# Mutating a minibinder at the surface of a bacterial ferredoxin

Target, a bacterial ferredoxin: MAHIVCEPCFDCKYTDCVVVCPVDCFYEGAQMLFIHPDECIDCEACVPECPVEAIFHEDNVPDEWKEFTPLNAEESPKCPVITEKKTALEGESCSGKS

Starting binder, 92 residues: NLLRMLERELKFNIRRAFYIKIARVLTKEGNPELAKELISKMENGSSEQVRRAFERVMKHKIVQKKFAEVREETKEEAKRLRRKIKIVKALQ

Backbone model:
Amino acid sequence: MAHIVCEPCFDCKYTDCVVVCPVDCFYEGAQMLFIHPDECIDCEACVPECPVEAIFHEDNVPDEWKEFTPLNAEESPKCPVITEKKTALEGESCSGKS
Amino acid sequence: NLLRMLERELKFNIRRAFYIKIARVLTKEGNPELAKELISKMENGSSEQVRRAFERVMKHKIVQKKFAEVREETKEEAKRLRRKIKIVKALQ
């Protein structure tokens, strides 16, 4: 069981969540962050830190975003770990700008 | 099934250790009531109750100042979790 980064992170990459993760299980994709499901300990610390509310416990992922569960698992091992806050991407499709 | 039970137990133990470290910081700074609330919610609360308790705790400057140390100590414990899971998977 783990937490899952879902669609609202796409093209935004607000990295506020990263600095509170006690196990460094966030991984940086080109357009969104991913949580490594084997490393996550479900501490809940990151959930309130996301400005676009993109992070959900696996059991609470909305139906429309269920495809993000396997996406986080598949993509996190391919991406570099991110452990420090960075300037947000805030690209054209970022829902947090509008 | 045994792998899932082991993973859940190990993850819970690391999560508990993380919150205990924070509770100790709060107690040493004279806020044992908030420390007790955090531990109580971690053990008996819903995910939302744990999240709200953690939000209150993170507003305290002493917790913010000590957080890097707590995080680093928790990372060391998490390395053991990752190794144990990897070993169990390799034996499957």
């Amino acid at each position: 069981m783990a937490h899952i980064v879902c669609e609202p992170c796409f093209d935004c990459k607000y990295t506020d969540c990263v600095v509170v993760c006690p196990v460094d299980c966030f991984y940086e994709g080109a357009q969104m962050l991913f949580i490594h499901p084997d490393e996550c300990i479900d501490c809940e610390a990151c959930v309130p830190e996301c400005p676009v509310e993109a992070i959900f416990h696996e059991d609470n992922v909305p139906d429309e975003w269920k495809e993000f569960t396997p996406l986080n698992a598949e993509e996190s091992p391919k991406c570099p770990v991110i452990t420090e806050k960075k300037t947000a991407l805030e690209g054209e499709s970022c829902s947090g700008k509008s | 099934n045994l792998l899932r039970m082991l993973e859940r137990e190990l993850k819970f133990n690391i999560r508990r250790a993380f919150y205990i470290k924070i509770a100790r910081v709060l107690t040493k700074e004279g806020n044992p009531e908030l420390a007790k609330e955090l531990i109580s919610k971690m053990e008996n609360g819903s995910s939302e109750q744990v999240r709200r308790a953690f939000e209150r705790v993170m507003k305290h400057k002493i917790v913010q100042k000590k957080f890097a140390e707590v995080r680093e100590e928790t990372k060391e414990e998490a390395k053991r979790l990752r190794r144990k899971i990897k070993i169990v998977k390799a034996l499957q």

In the starting design, binder helices 1, 3 and 4 met a site made largely of loops. The target offered exposed backbone from Pro37 to Cys43, nonpolar surfaces at Val20, Pro22, Ile41 and Ala45, and negative charges at Asp24 and Glu44. All structures and outcomes here were computed, not measured. Each trial was compared with the best design so far, called the reference.

## 1. K11R and R15Q

With K11R and R15Q in place, predicted binding fell. In helix 1, Lys11 had hydrogen-bonded to the backbone of target Met1, Pro37 and Cys40, and Arg15 to that of Ile41. The variant had no reliable pose and was discarded. Arginine may have fitted the lysine's niche poorly, or glutamine may have lacked the necessary reach.

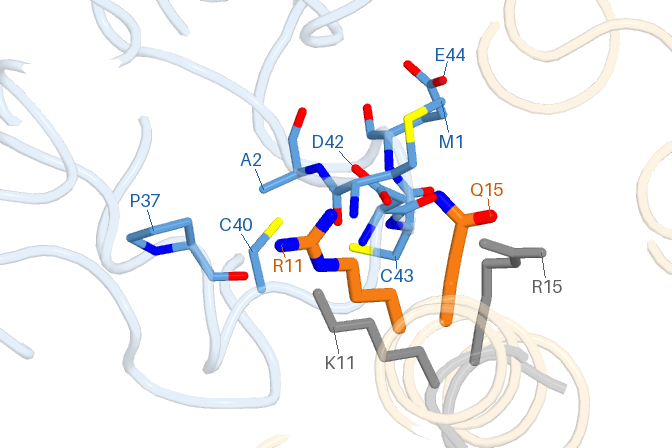
K11R and R15Q overlaid on the earlier pose near target Met1, Pro37 and Cys40, with old side chains gray, new ones orange and target residues blue. These views use one predicted model apiece and draw its polar contacts as dashes; the discussion ignores those that don't recur across predictions.

## 2. I14G and I85S

For the I14G and I85S variant, modelled affinity dropped below that of the reference. Ile14 had rested against target Ile41, while Ile85 in helix 4 made no lasting contact. The variant could not be placed with confidence and was set aside. Glycine removes a nonpolar side chain and weakens helices, though I85S may also have contributed.

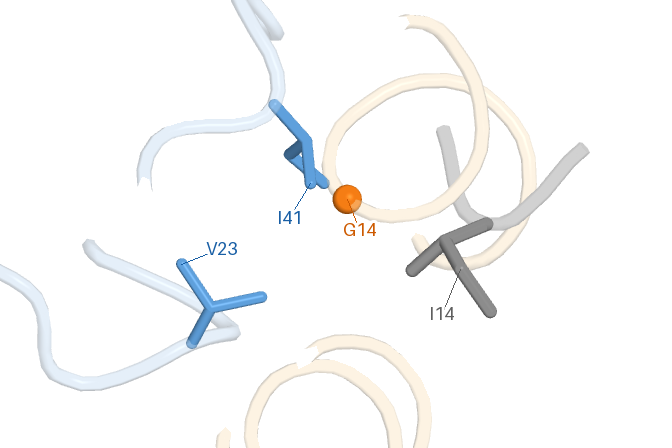
I14G overlaid on the earlier pose beside target Val23 and Ile41.

## 3. Y19Q and Q64K

When Y19Q and Q64K were tried, binding rose in the model. Tyr19 had touched target Cys43 and hydrogen-bonded to its backbone, whereas Gln19 made no steady contact, and neither did the old or new residue at 64. Binder Lys75 gained target Val23, but Ser47 lost its hydrogen bond to target Glu44. These contacts did not explain the gain. The variant became the reference.

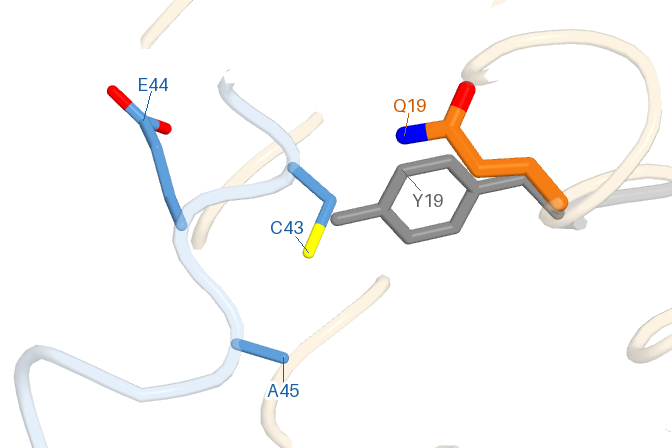
Y19Q beside target Cys43, Glu44 and Ala45.

## 4. F18D and E55N

Given F18D and E55N, affinity was expected to decrease sharply. Phe18 had covered target Pro22 and Cys43, and Glu55 in helix 3 had lain against Pro48. No dependable pose emerged, and the reference stood. A carboxylate plausibly suited this nonpolar patch poorly, although E55N was not tested separately.

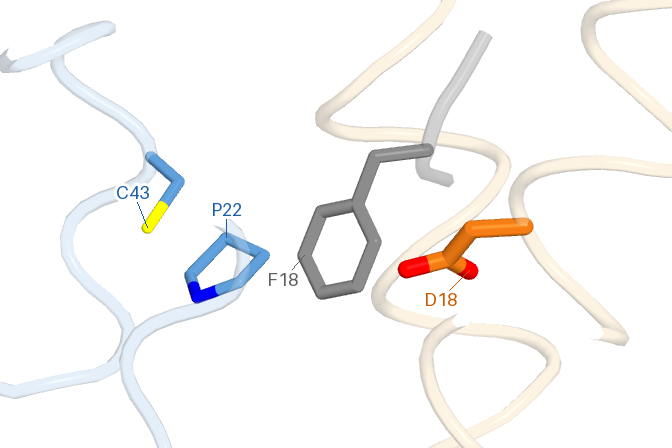
F18D beside target Pro22 and Cys43.

## 5. K11I and R82K

With K11I and R82K in place, computed binding fell steeply. Isoleucine has no amino group to repeat the hydrogen bonds of Lys11 to the target backbone, whereas Arg82 had only grazed target Asp38 and Glu39. The pose was uncertain, but position 11 seemed the likelier cause. Neither mutation was kept.

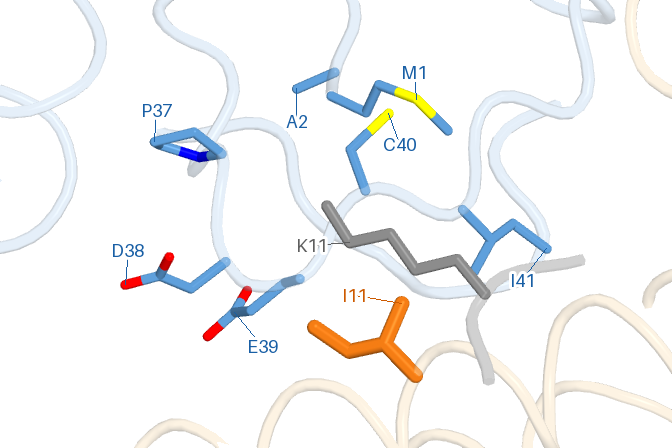
K11I beside target Met1, Pro37, Cys40 and Ile41.

## 6. K65P and V88A

For the K65P and V88A variant, predicted affinity lay far below that of the reference. Neither Lys65 nor Val88 had steadily touched the target, yet the complex could no longer be modelled reliably. Proline may have disrupted helix 4, which carried several interface residues. The pair was dropped.

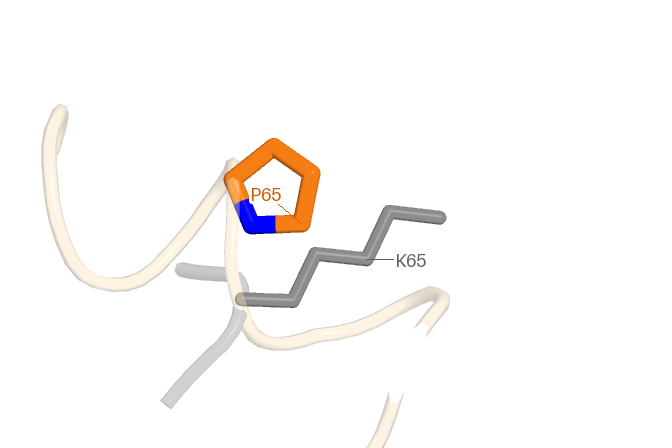
K65P, with no target residue close enough to be drawn.

## 7. F18V and E55K

When F18V and E55K were tried, modelled binding dropped heavily. No convincing pose remained, and the reference was unchanged. Valine is nonpolar but perhaps too short to span target Pro22 and Cys43 as Phe18 had. The charge reversal beside target Pro48 could also have mattered.

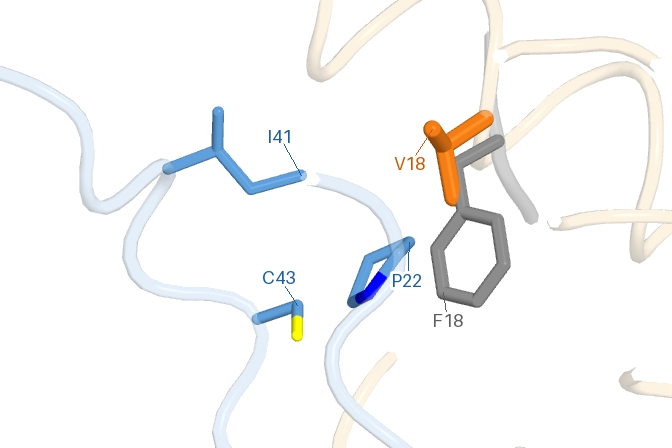
F18V beside target Pro22, Ile41 and Cys43.

## 8. F67Y and R82E

Given F67Y and R82E, affinity was predicted to decrease. Tyr67 kept contact with target Val20, hydrogen-bonded to its backbone and exchanged Pro22 for Ala45. Glu82 lost the faint contact of Arg82 with target Asp38 and Glu39, which might repel a glutamate. Binder Arg15 also lost its hydrogen bond to target Ile41. The new bond apparently did not offset the other changes, and the variant was rejected.

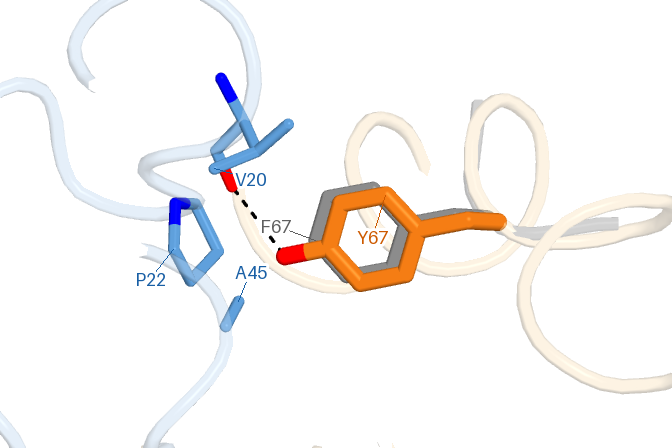
F67Y beside target Val20, Pro22 and Ala45, with the old binder overlaid on the new pose.

## 9. R15I and F67I

With R15I and F67I in place, predicted binding fell a long way. The pose became unreliable, and neither mutation was retained. An isoleucine side chain could not replace the hydrogen bond from Arg15 to target Ile41, and its branched shape at 67 may have fitted target Val20 and Pro22 badly.

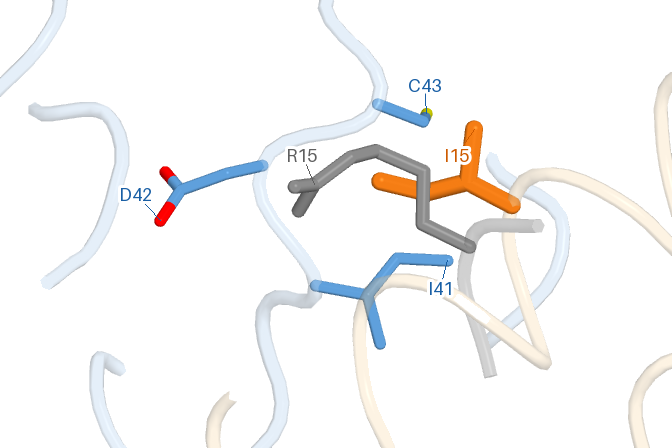
R15I beside target Ile41, Asp42 and Cys43.

## 10. K11M and F18I

For the K11M and F18I variant, computed affinity was much lower than for the reference, which stayed in place. No trustworthy pose was found. Methionine resembles lysine in length but cannot donate its hydrogen bonds, and isoleucine lacks the broad face that Phe18 presented to target Pro22. Either loss might have sufficed.

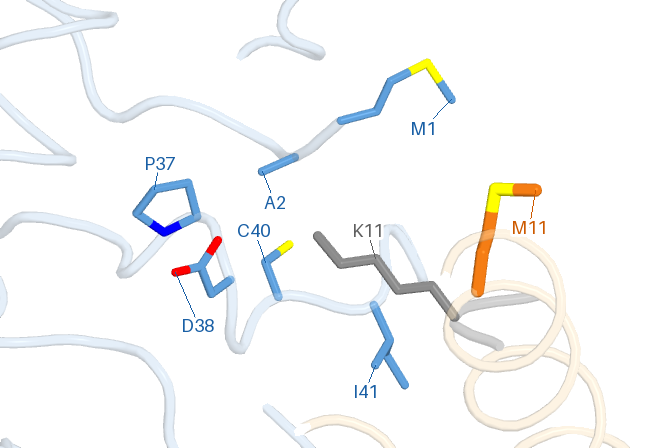
K11M overlaid on the earlier pose near target Met1, Pro37 and Cys40.

## 11. F54M and F67M

When F54M and F67M were tried, binding rose in the model. Phe54 had only brushed target Cys43 and Ala45, whereas Met54 lay against Glu44. Met67 held target Val20 but gave up Pro22. The pose shifted, bringing binder Met58 onto target Ala45 and Arg71 onto Val19, while Glu55 left Pro48. Flexible side chains may have let the helices settle more closely. Both mutations entered the reference.

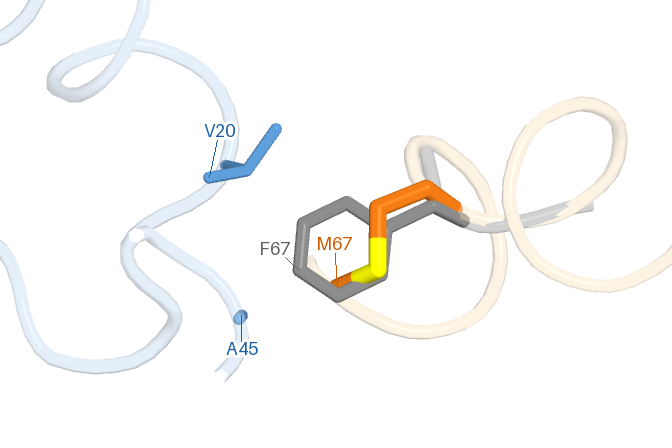
F67M beside target Val20 and Ala45, with the old binder overlaid on the new pose.

## 12. F18Y and M58F

Given F18Y and M58F, affinity was expected to decrease. Tyr18 kept target Pro22 and Cys43 but lost Ala45. Phe58 spread from Ala45 onto target Cys43 and Glu44, while binder Met54 lost its contact with Glu44. The added bulk may have displaced useful packing. The reference was retained.

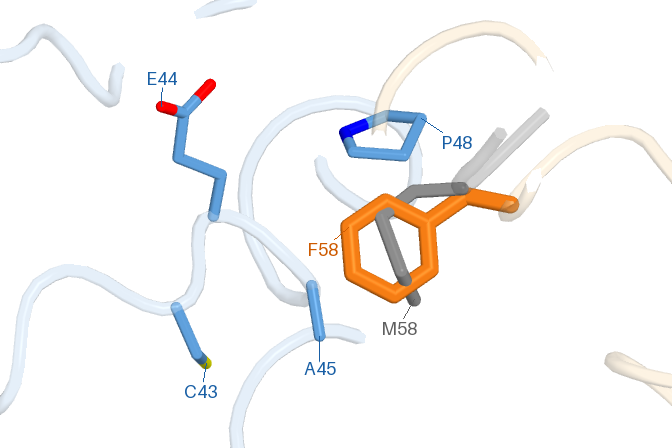
M58F beside target Cys43, Glu44, Ala45 and Pro48.

## 13. Q19Y and S47E

With Q19Y and S47E in place, predicted binding rose. The restored Tyr19 again touched target Cys43 and hydrogen-bonded to its backbone. Where Ser47 had made no steady contact, binder Glu47 reached target His57 and hydrogen-bonded to Asn60, although it sat close to the like charge of Glu44. The new contacts probably outweighed that repulsion, and both mutations were carried forward.

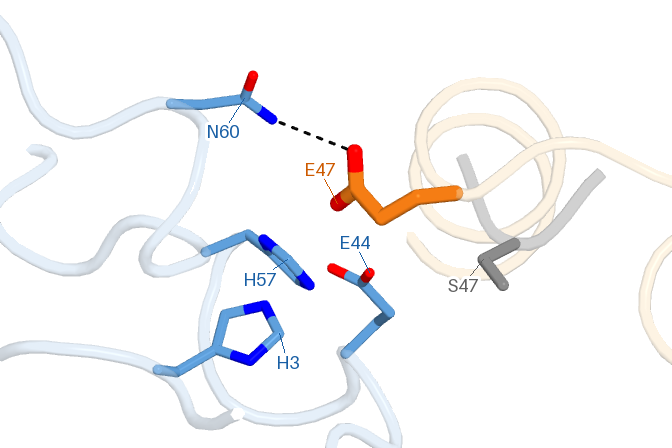
S47E beside target Glu44, His57 and Asn60, with the old binder overlaid on the new pose.

## 14. K64G and E77R

For the K64G and E77R variant, modelled affinity stayed about level with the reference, which was kept. Glycine removed a salt bridge that Lys64 had by then formed with target Glu49, and position 77 made no steady contact before or after. Binder Arg15 lost its hydrogen bond to target Ile41, and Met67 left Val20. The contacts did not show why these losses cost so little.

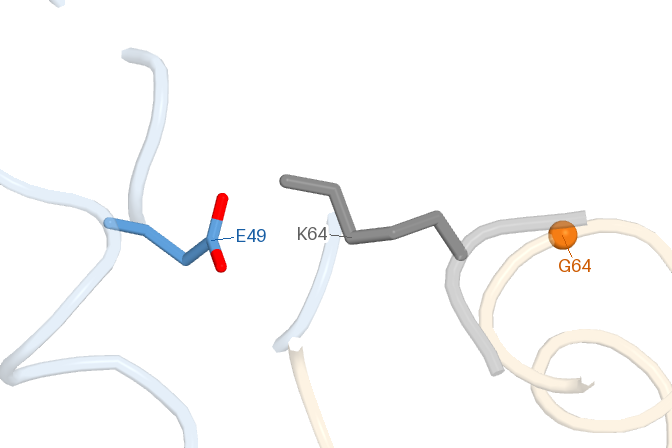
K64G beside target Glu49.

## 15. E47G and K66F

When E47G and K66F were tried, binding rose in the model. Gly47 gave up target His57 and Asn60 but also removed the negative charge beside Glu44. Position 66 had no lasting target contact in either form, and the bridge from binder Lys64 to target Glu49 lapsed. Relief of repulsion was a plausible cause, though K66F may have helped indirectly. This variant became the reference.

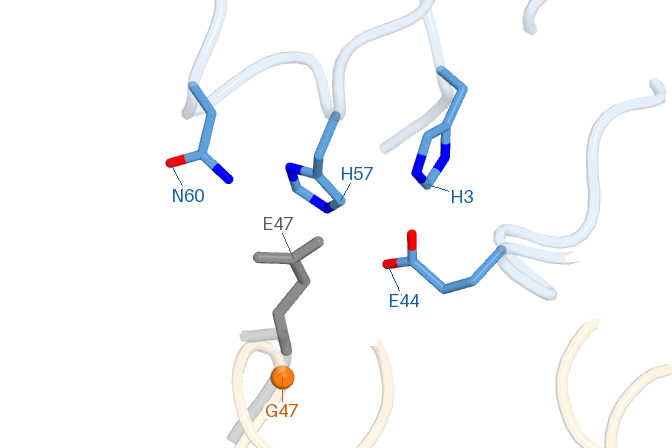
E47G beside target Glu44, His57 and Asn60.

## 16. K64R and M67F

Given K64R and M67F, affinity was predicted to decrease. Arg64 formed a salt bridge with target Glu49, which Lys64 had scarcely reached. Phe67 touched target Val20 as Met67 had, but binder Arg71 lost its packing against target Cys21. The rigid ring may have disturbed this neighbor. The pair was not adopted.

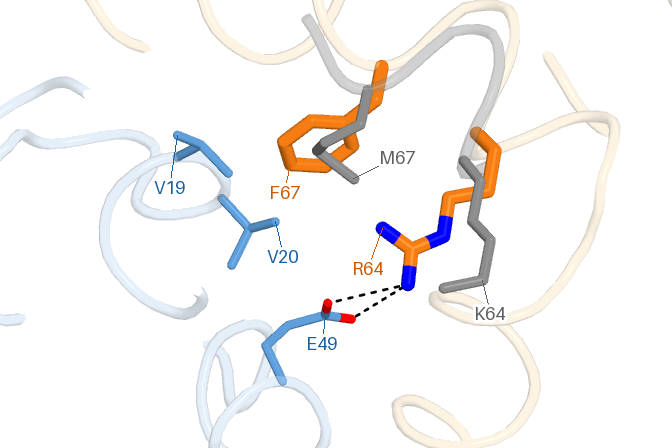
M67F and K64R beside target Val19, Val20 and Glu49.

## What the target favors

The best design came from trial 15. It had a confidently modelled interface and far better predicted binding than the start, from which it differed by S47G, F54M, Q64K, K66F and F67M.

Final binder: NLLRMLERELKFNIRRAFYIKIARVLTKEGNPELAKELISKMENGSGEQVRRAMERVMKHKIVKKFMAEVREETKEEAKRLRRKIKIVKALQ

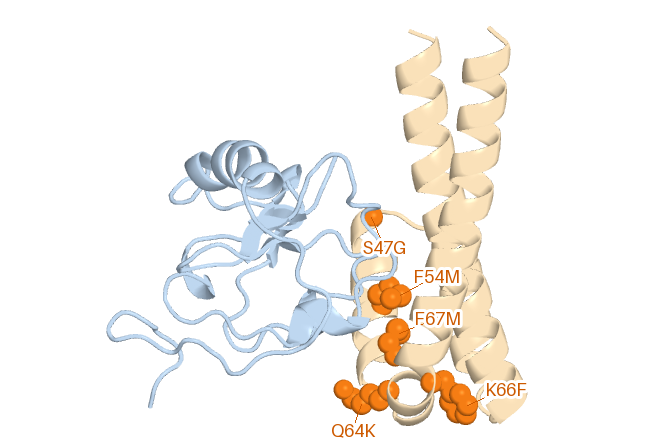
The final complex, with the target pale blue, the binder pale orange and side chains that differ from the start as orange spheres.

The predictions favored long hydrogen-bond donors facing the target's loop backbone: binder Lys11 at Pro37, Asp38 and Cys40, and Arg15 at Ile41. Tyr19 added a bond to target Cys43, though it had proved dispensable in trial 3. In helix 4, Arg71 bonded to the backbone of target Val18, Val19, Cys21 and Thr83. It and Lys75 paired with target Asp24, while Arg51 paired with Glu44, but these positions were never varied.

For nonpolar contact, the predictions favored binder Ile14 against target Ile41, Phe18 across Pro22, Cys43 and Ala45, and flexible methionines at 54, 58 and 67 around Ala45 and Val20. They argued against replacing Lys11, Arg15 or Phe18, against proline within helix 4 and, more tentatively, against an acid beside target Glu44. A salt bridge to target Glu49 brought no evident benefit. Because every trial paired two mutations, each preference for a single position remained an inference.